The target is a polymerase nucleotidyl transferase domain-containing protein from Desulfonema limicola, possibly just one domain of it.

Target sequence: MTLSYIPVLNNINSFDLNPLLKNEKDQNAKKYFLPKKLHRIMNIKHLTIPNKENKAILTASKMLTTLFPISDVILFGSKARGDHDDESDIDLLLLTTEKVNKKLRNAILDALFDIELQYNVTISPLIINSNEWNQGPVSIMPIHKEVEIDGIAV

Starting binder, a 64-residue minibinder built on two helices: MDLLERVDRAERRFERYYEEDLAALRANGYDPSAFDQVTAAYEAFREHFRRLRQRLLERRRARR

Predicted starting complex, target first:
């Protein structure tokens, strides 16, 4: 990461030395976040979620992990925090064991649509490879921190 | 709230997540490869809402 692609930027765009310093902190943070957060994700049954949505989440999790290379389904956002209203979406992080291509993504989205129709809910999916989630640039983004703080394995 | 309004609300909320991630990229130094990878992580969400809107409109016509 250090300077391997910065020379390409120098031909067209300006660059900043700050990215170099950030990279070192990120790798250390990744090691310490993953084990602690995953071990503390609570069972969805401890949340006050309408029965219809609870059934939708559990049905989606079972279907997704059975039919696709998905290792983890994690509820996040307002429903995981308990600060939702009746119109709030179901935010789901789907961690895949393979790289996400259009074929896999679209198959997952089709399956989610069936669940949305069956239960009359709206599901907002974030689909990412598990290694990219844990070690890629997303791992240091605000969305990753929110999921680590509030996420619930379902 | 009707389903299309819920979809619009959800899309605005997810765009805020994306904008916060972009802001973090800028604050910690711009990296074109990192920018592309973070943007790609949101592709499923954008495609889902595009397809969901289309299918909801088709479903409404079929039900009358």

The site spans the target's acidic loop at D85 to D89, strand residues including D91 and T122 to I128, a helix face from R105 to L117, and a largely nonpolar stretch from P137 to I143. All structures here are computed, and every verdict on binding comes from a predicted interface score rather than a measurement.

Each design makes swaps in the binder and is compared with the parent sequence, the best so far.

## Design 1

Problem. Binder Y17 touches target F76 and I143 and hydrogen-bonds to E146. Binder E20 meets target P142, Y42 meets L126, and L52 meets F113 and E116. How does Y17H/E20I/Y42Q/L52F fare?

Solution. It ranks far lower and is dropped. No reliable pose emerges, so the cause cannot be traced to one swap.

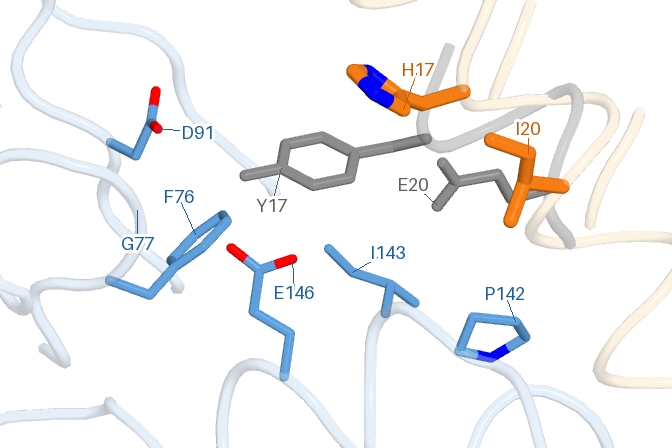
Y17H/E20I laid onto the parent's pose near target F76, P142, I143 and E146, with old side chains gray, new ones orange and target residues blue. Throughout, dashed lines are the polar contacts of just the one model drawn; the text goes by what most predictions agree on, which may be fewer bonds.

## Design 2

Problem. Binder A44 lies against target R105 and I127. What follows from A44G?

Solution. The rank holds about level, and the parent stays. Glycine only grazes target R105, L109 and P125, so the lost methyl group seems to contribute little.

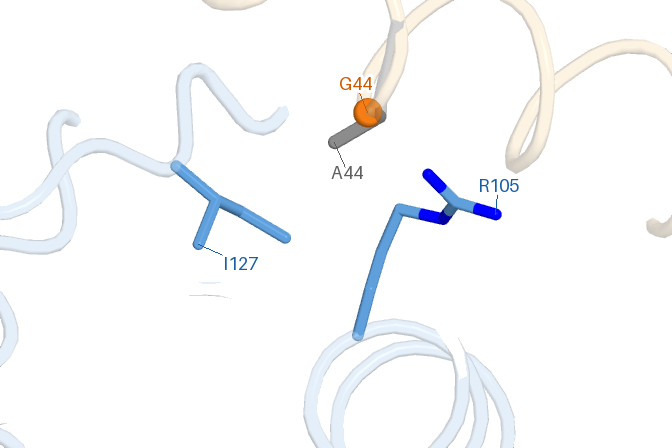
A44G beside target R105 and I127.

## Design 3

Problem. Binder N28, in helix 1, has no lasting contact with the target. Does N28H matter?

Solution. It ranks higher and becomes the parent sequence. Histidine brushes target I140. Its ring may cover the edge of that nonpolar patch, though so faint a contact hardly explains the gain.

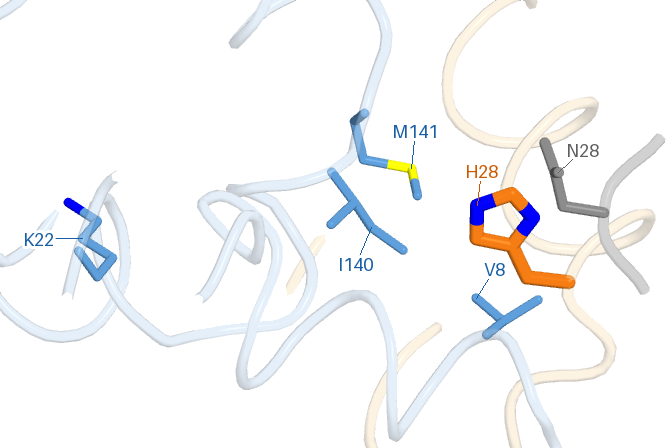
N28H near target I140 and M141.

## Design 4

Problem. Binder F14 rests on target F76, D91 and S124, E20 on P142, and L52 on F113. Binder D21 touches target M141 and I143, hydrogen-bonding to the latter's backbone. Where does F14H/E20R/D21E/L52Q rank?

Solution. Far lower, so it is discarded. Polar links do form: binder H14 to target D89 and D91, R20 to E146, and Q52 to E116. But the pose shifts, and binder Y17 leaves target F76 and I143. The new bonds probably fail to repay the lost nonpolar packing.

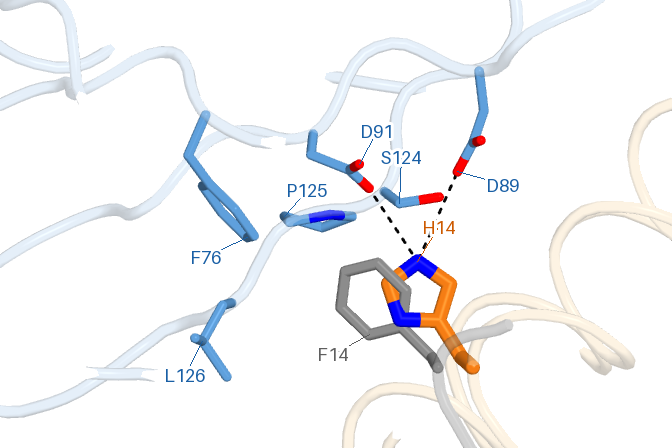
F14H among target F76, D89, D91 and S124.

## Design 5

Problem. Binder R59, late in helix 2, leans on target L117. What does R59K do?

Solution. The rank barely moves, and the parent is kept. Lysine makes no stable target contact, suggesting that the touch on L117 is dispensable.

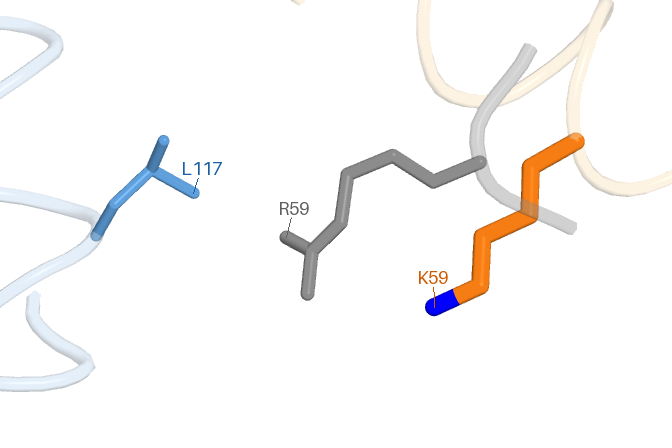
R59K beside target L117.

## Design 6

Problem. Binder F14 contacts target F76, D91 and S124, while D21 contacts M141 and I143. Binder A34 meets target P137, and F49 meets S124. How about F14I/D21P/A34M/F49Y?

Solution. This design ranks much lower and is set aside. Its pose is uncertain. Proline could distort helix 1 and cannot keep aspartate's hydrogen bond to the target backbone, but the other swaps may share the blame.

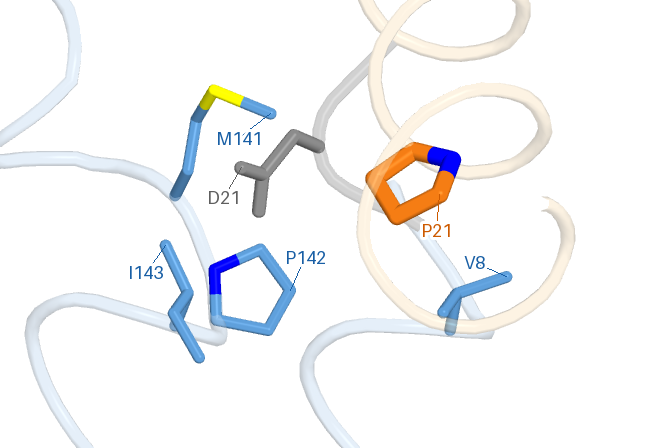
D21P near target M141, P142 and I143.

## Design 7

Problem. Binder R6 skims target D86, E87, N120 and T122, and R13 forms salt bridges with D89 and D91. Binder A40 has no regular partner, and L52 touches target F113. What comes of R6Q/R13K/A40E/L52Y?

Solution. The design ranks higher and is the new parent sequence. Binder Q6 hydrogen-bonds to the backbone of target E87 and T122, and to the T122 side chain. Binder K13 keeps the salt bridges, while E40 pairs with target R105. Binder Y52 spreads over target F113, E116, L117 and T122 and bonds to the V121 backbone. Both the amide and the phenol seem suited to reaching exposed backbone, though no swap can be credited alone.

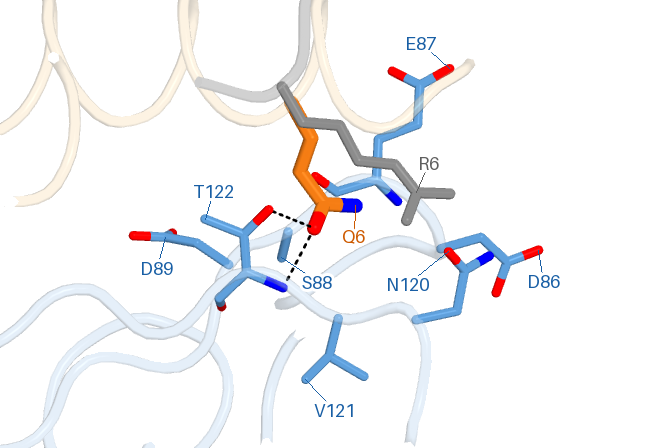
R6Q among target E87, S88, D89 and T122.

## Design 8

Problem. Binder E20 now only brushes target P142. Does E20D change anything?

Solution. It roughly ties with the parent, which remains. Aspartate touches target P142 just as lightly, so the acid's length seems unimportant.

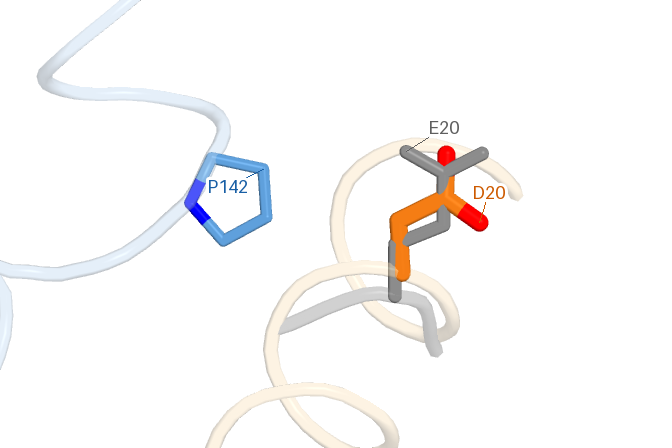
E20D beside target P142.

## Design 9

Problem. Binder Q6 hydrogen-bonds to target E87 and T122, A10 sits on D89, E40 pairs with R105, and Y42 touches L126. What is expected for Q6F/A10M/E40D/Y42H?

Solution. A much lower rank, leaving the parent in place. No dependable pose results. Phenylalanine cannot supply glutamine's hydrogen bonds, and methionine may crowd target D89, but neither effect is isolated.

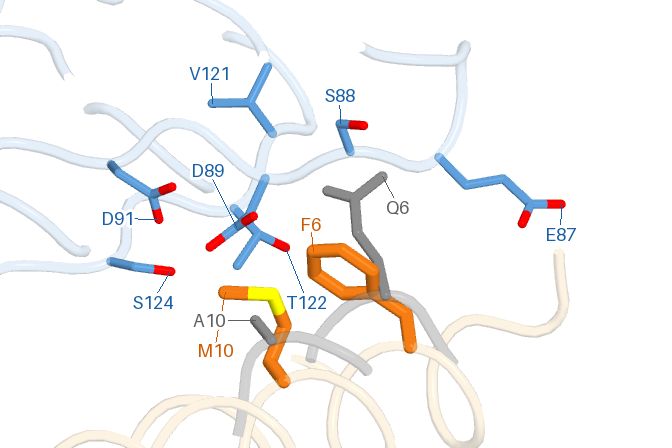
Q6F/A10M laid onto the parent's pose near target E87, D89 and T122.

## Design 10

Problem. Binder R51 forms a salt bridge with target D110 and lies along F113. How does R51F compare?

Solution. It ranks lower and is not kept. The ring still meets target F113, but the bridge is gone. Arginine likely fits because it offers both a greasy stem for the ring and a charged tip for the acid.

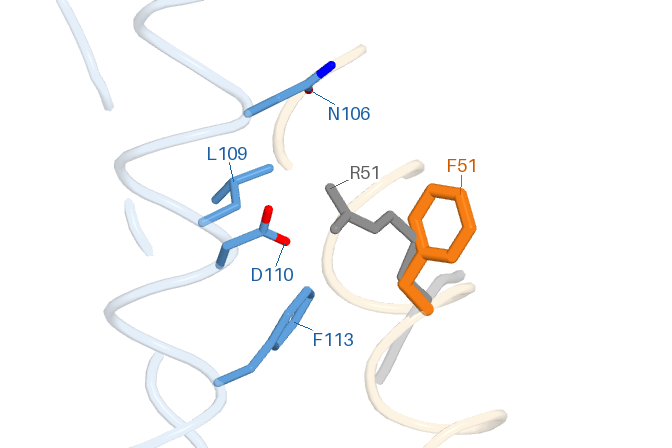
R51F near target D110 and F113.

## Design 11

Problem. Binder L3 rests on target N120 and V121, A10 on D89, and A34 on P137. Binder K13 pairs with target D89 and D91. What happens with L3K/A10I/K13D/A34L?

Solution. The design falls far lower and is dropped. Its placement is unreliable. Putting an acid opposite two target aspartates plausibly causes repulsion, although the other swaps cloud that reading.

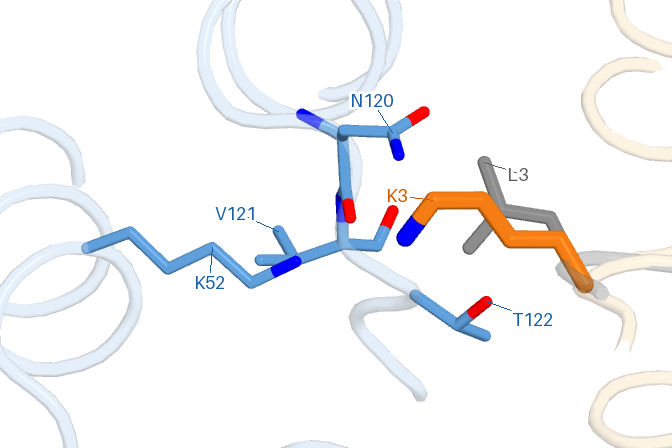
L3K laid onto the parent's pose near target K52, N120 and V121.

## Design 12

Problem. Binder E47, in helix 2, lies against target L109. What is the effect of E47N?

Solution. It ranks far lower, and the parent stands. Asparagine leaves target L109 and only grazes N106. Elsewhere, binder A24, Y42 and E43 lose contacts. Shorter reach and a weaker taste for helices may contribute, but the contacts do not fully explain so large a drop.

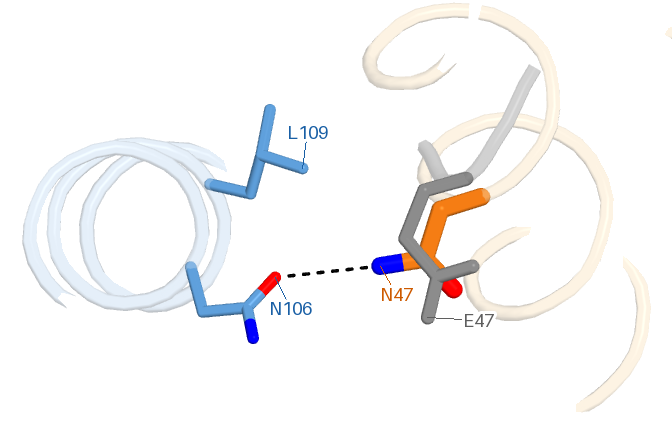
E47N near target N106 and L109.

## Design 13

Problem. Binder Y42 touches target L126. Where does Y42F land?

Solution. About level with the parent, which is retained. The ring now meets target I143 instead, another nonpolar partner, and the hydroxyl appears unnecessary.

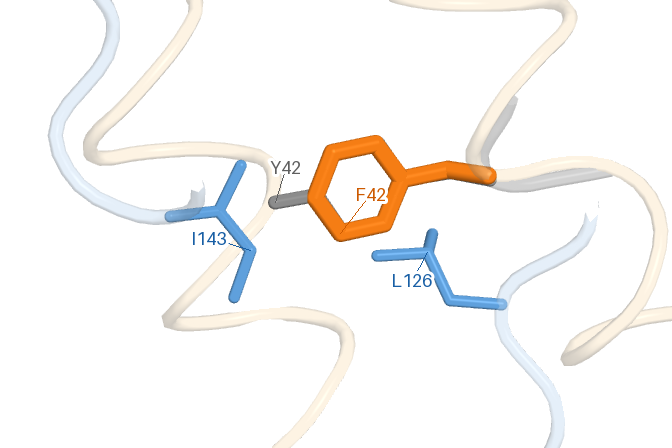
Y42F near target L126 and I143.

## Design 14

Problem. Binder Q6 hydrogen-bonds to target E87 and T122, and D21 to the I143 backbone. Binder E40 pairs with target R105, and Y42 meets L126. How does Q6M/D21E/E40R/Y42R do?

Solution. It ranks much lower and is discarded. With no trustworthy pose, causes are guesses: methionine lacks the amide's bonding groups, and binder R40 would face a like charge in target R105.

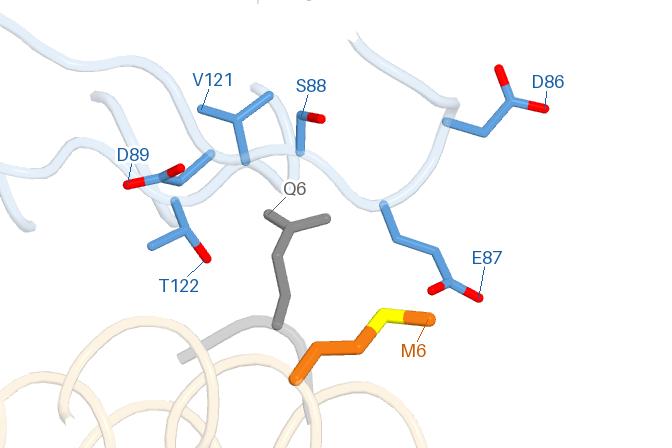
Q6M laid onto the parent's pose near target E87, S88 and T122.

## Design 15

Problem. Binder Q6 hydrogen-bonds to target E87 and T122, L25 covers M141, A34 meets P137, and F49 meets S124. What does Q6V/L25F/A34I/F49L bring?

Solution. A far lower rank, so the parent continues. Binder V6 touches target E87, D89 and T122 without hydrogen bonds, and L49 barely reaches the strand around S124. Binder F25 and I34 both contact target P137, which apparently cannot offset those losses.

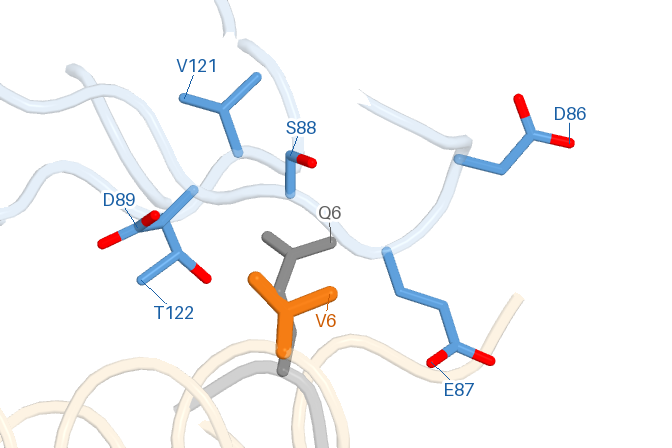
Q6V among target E87, D89 and T122.

## Design 16

Problem. Binder F45, in helix 2, makes only glancing contact with target P125. What follows from F45V?

Solution. This design ranks higher and takes over as the parent sequence. Valine settles against target L126, while binder V7 gains contact with target T122 and L25 with P137. The smaller side chain may let the helices seat better on the strand.

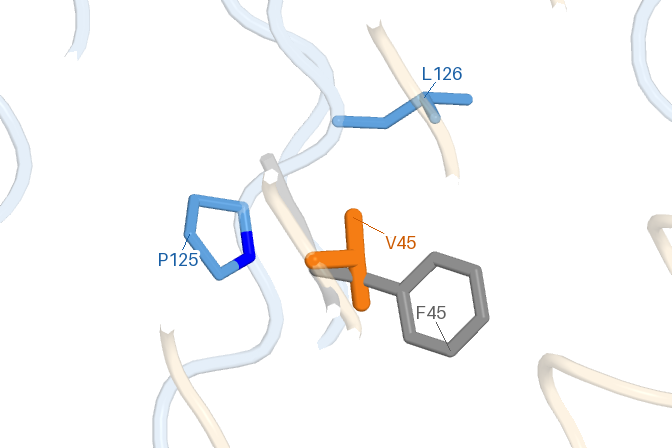
F45V beside target P125 and L126.

## Design 17

Problem. Binder V7 touches target T122, F14 touches D91 and S124, and F49 touches S124. Binder D21 hydrogen-bonds to the target's I143 backbone. How does V7I/F14M/D21L/F49P rank?

Solution. Much lower, and it is left behind. No credible pose appears. Proline may kink helix 2, and leucine cannot keep aspartate's hydrogen bond, but the effects are inseparable.

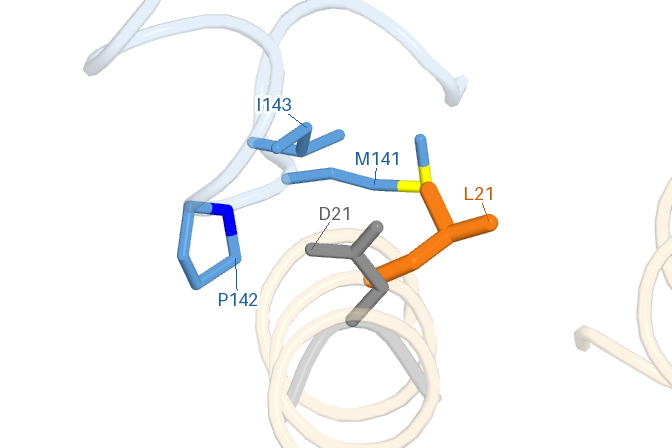
D21L laid onto the parent's pose near target M141, P142 and I143.

## Design 18

Problem. Binder Q37 lies against target E132. Does Q37L make a difference?

Solution. The rank is essentially unchanged, and the parent stays. Leucine keeps target E132 and adds V138, a nonpolar contact that seems to bring little.

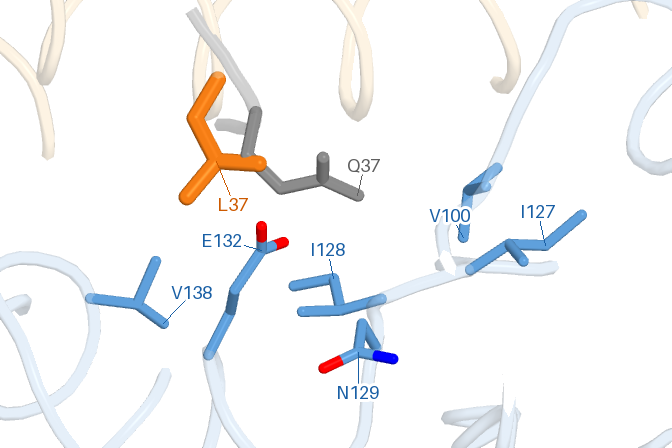
Q37L near target E132 and V138.

## What the predictions favor

The best overall is design 16, carrying R6Q/R13K/N28H/A40E/F45V/L52Y. It ranks far higher than the start, with a confidently predicted interface.

Final sequence: MDLLEQVDRAERKFERYYEEDLAALRAHGYDPSAFDQVTEAYEAVREHFRRYRQRLLERRRARR

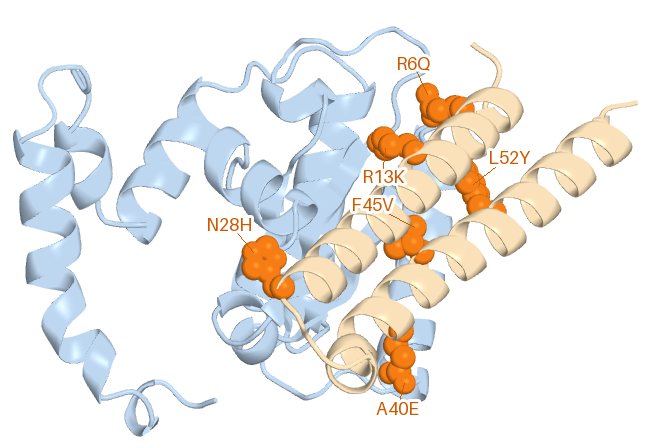
The whole final complex, with the target pale blue, the binder pale orange and side chains that differ from the start as orange spheres.

On helix 1, the predictions favor glutamine at binder position 6, bonding to target E87, S88 and T122, and a positive charge at 13, facing D89 and D91. Binder F14 and Y17 supply rings over target S124 and I143, and D21 bonds to the I143 backbone. Support for these comes from the modelled contacts and grouped swaps. Histidine at binder 28, beside target I140, helps as a lone swap.

On helix 2, single swaps favor valine over phenylalanine at binder 45, glutamate over asparagine at 47, and arginine over phenylalanine at 51, opposite target D110. In the final model, binder H48 and Y52 combine packing around target F113 with hydrogen bonds to E116 and nearby backbone. Binder positions 20, 37, 42, 44 and 59 tolerate the single swaps tried.

The predictions argue against losing the salt bridge to target D110. More tentatively, since these swaps never came alone, they discourage helix prolines, like charges opposite target D89, D91 or R105, nonpolar residues at binder 6, larger ones at 10 or 34, and replacing binder F14, D21 or F49.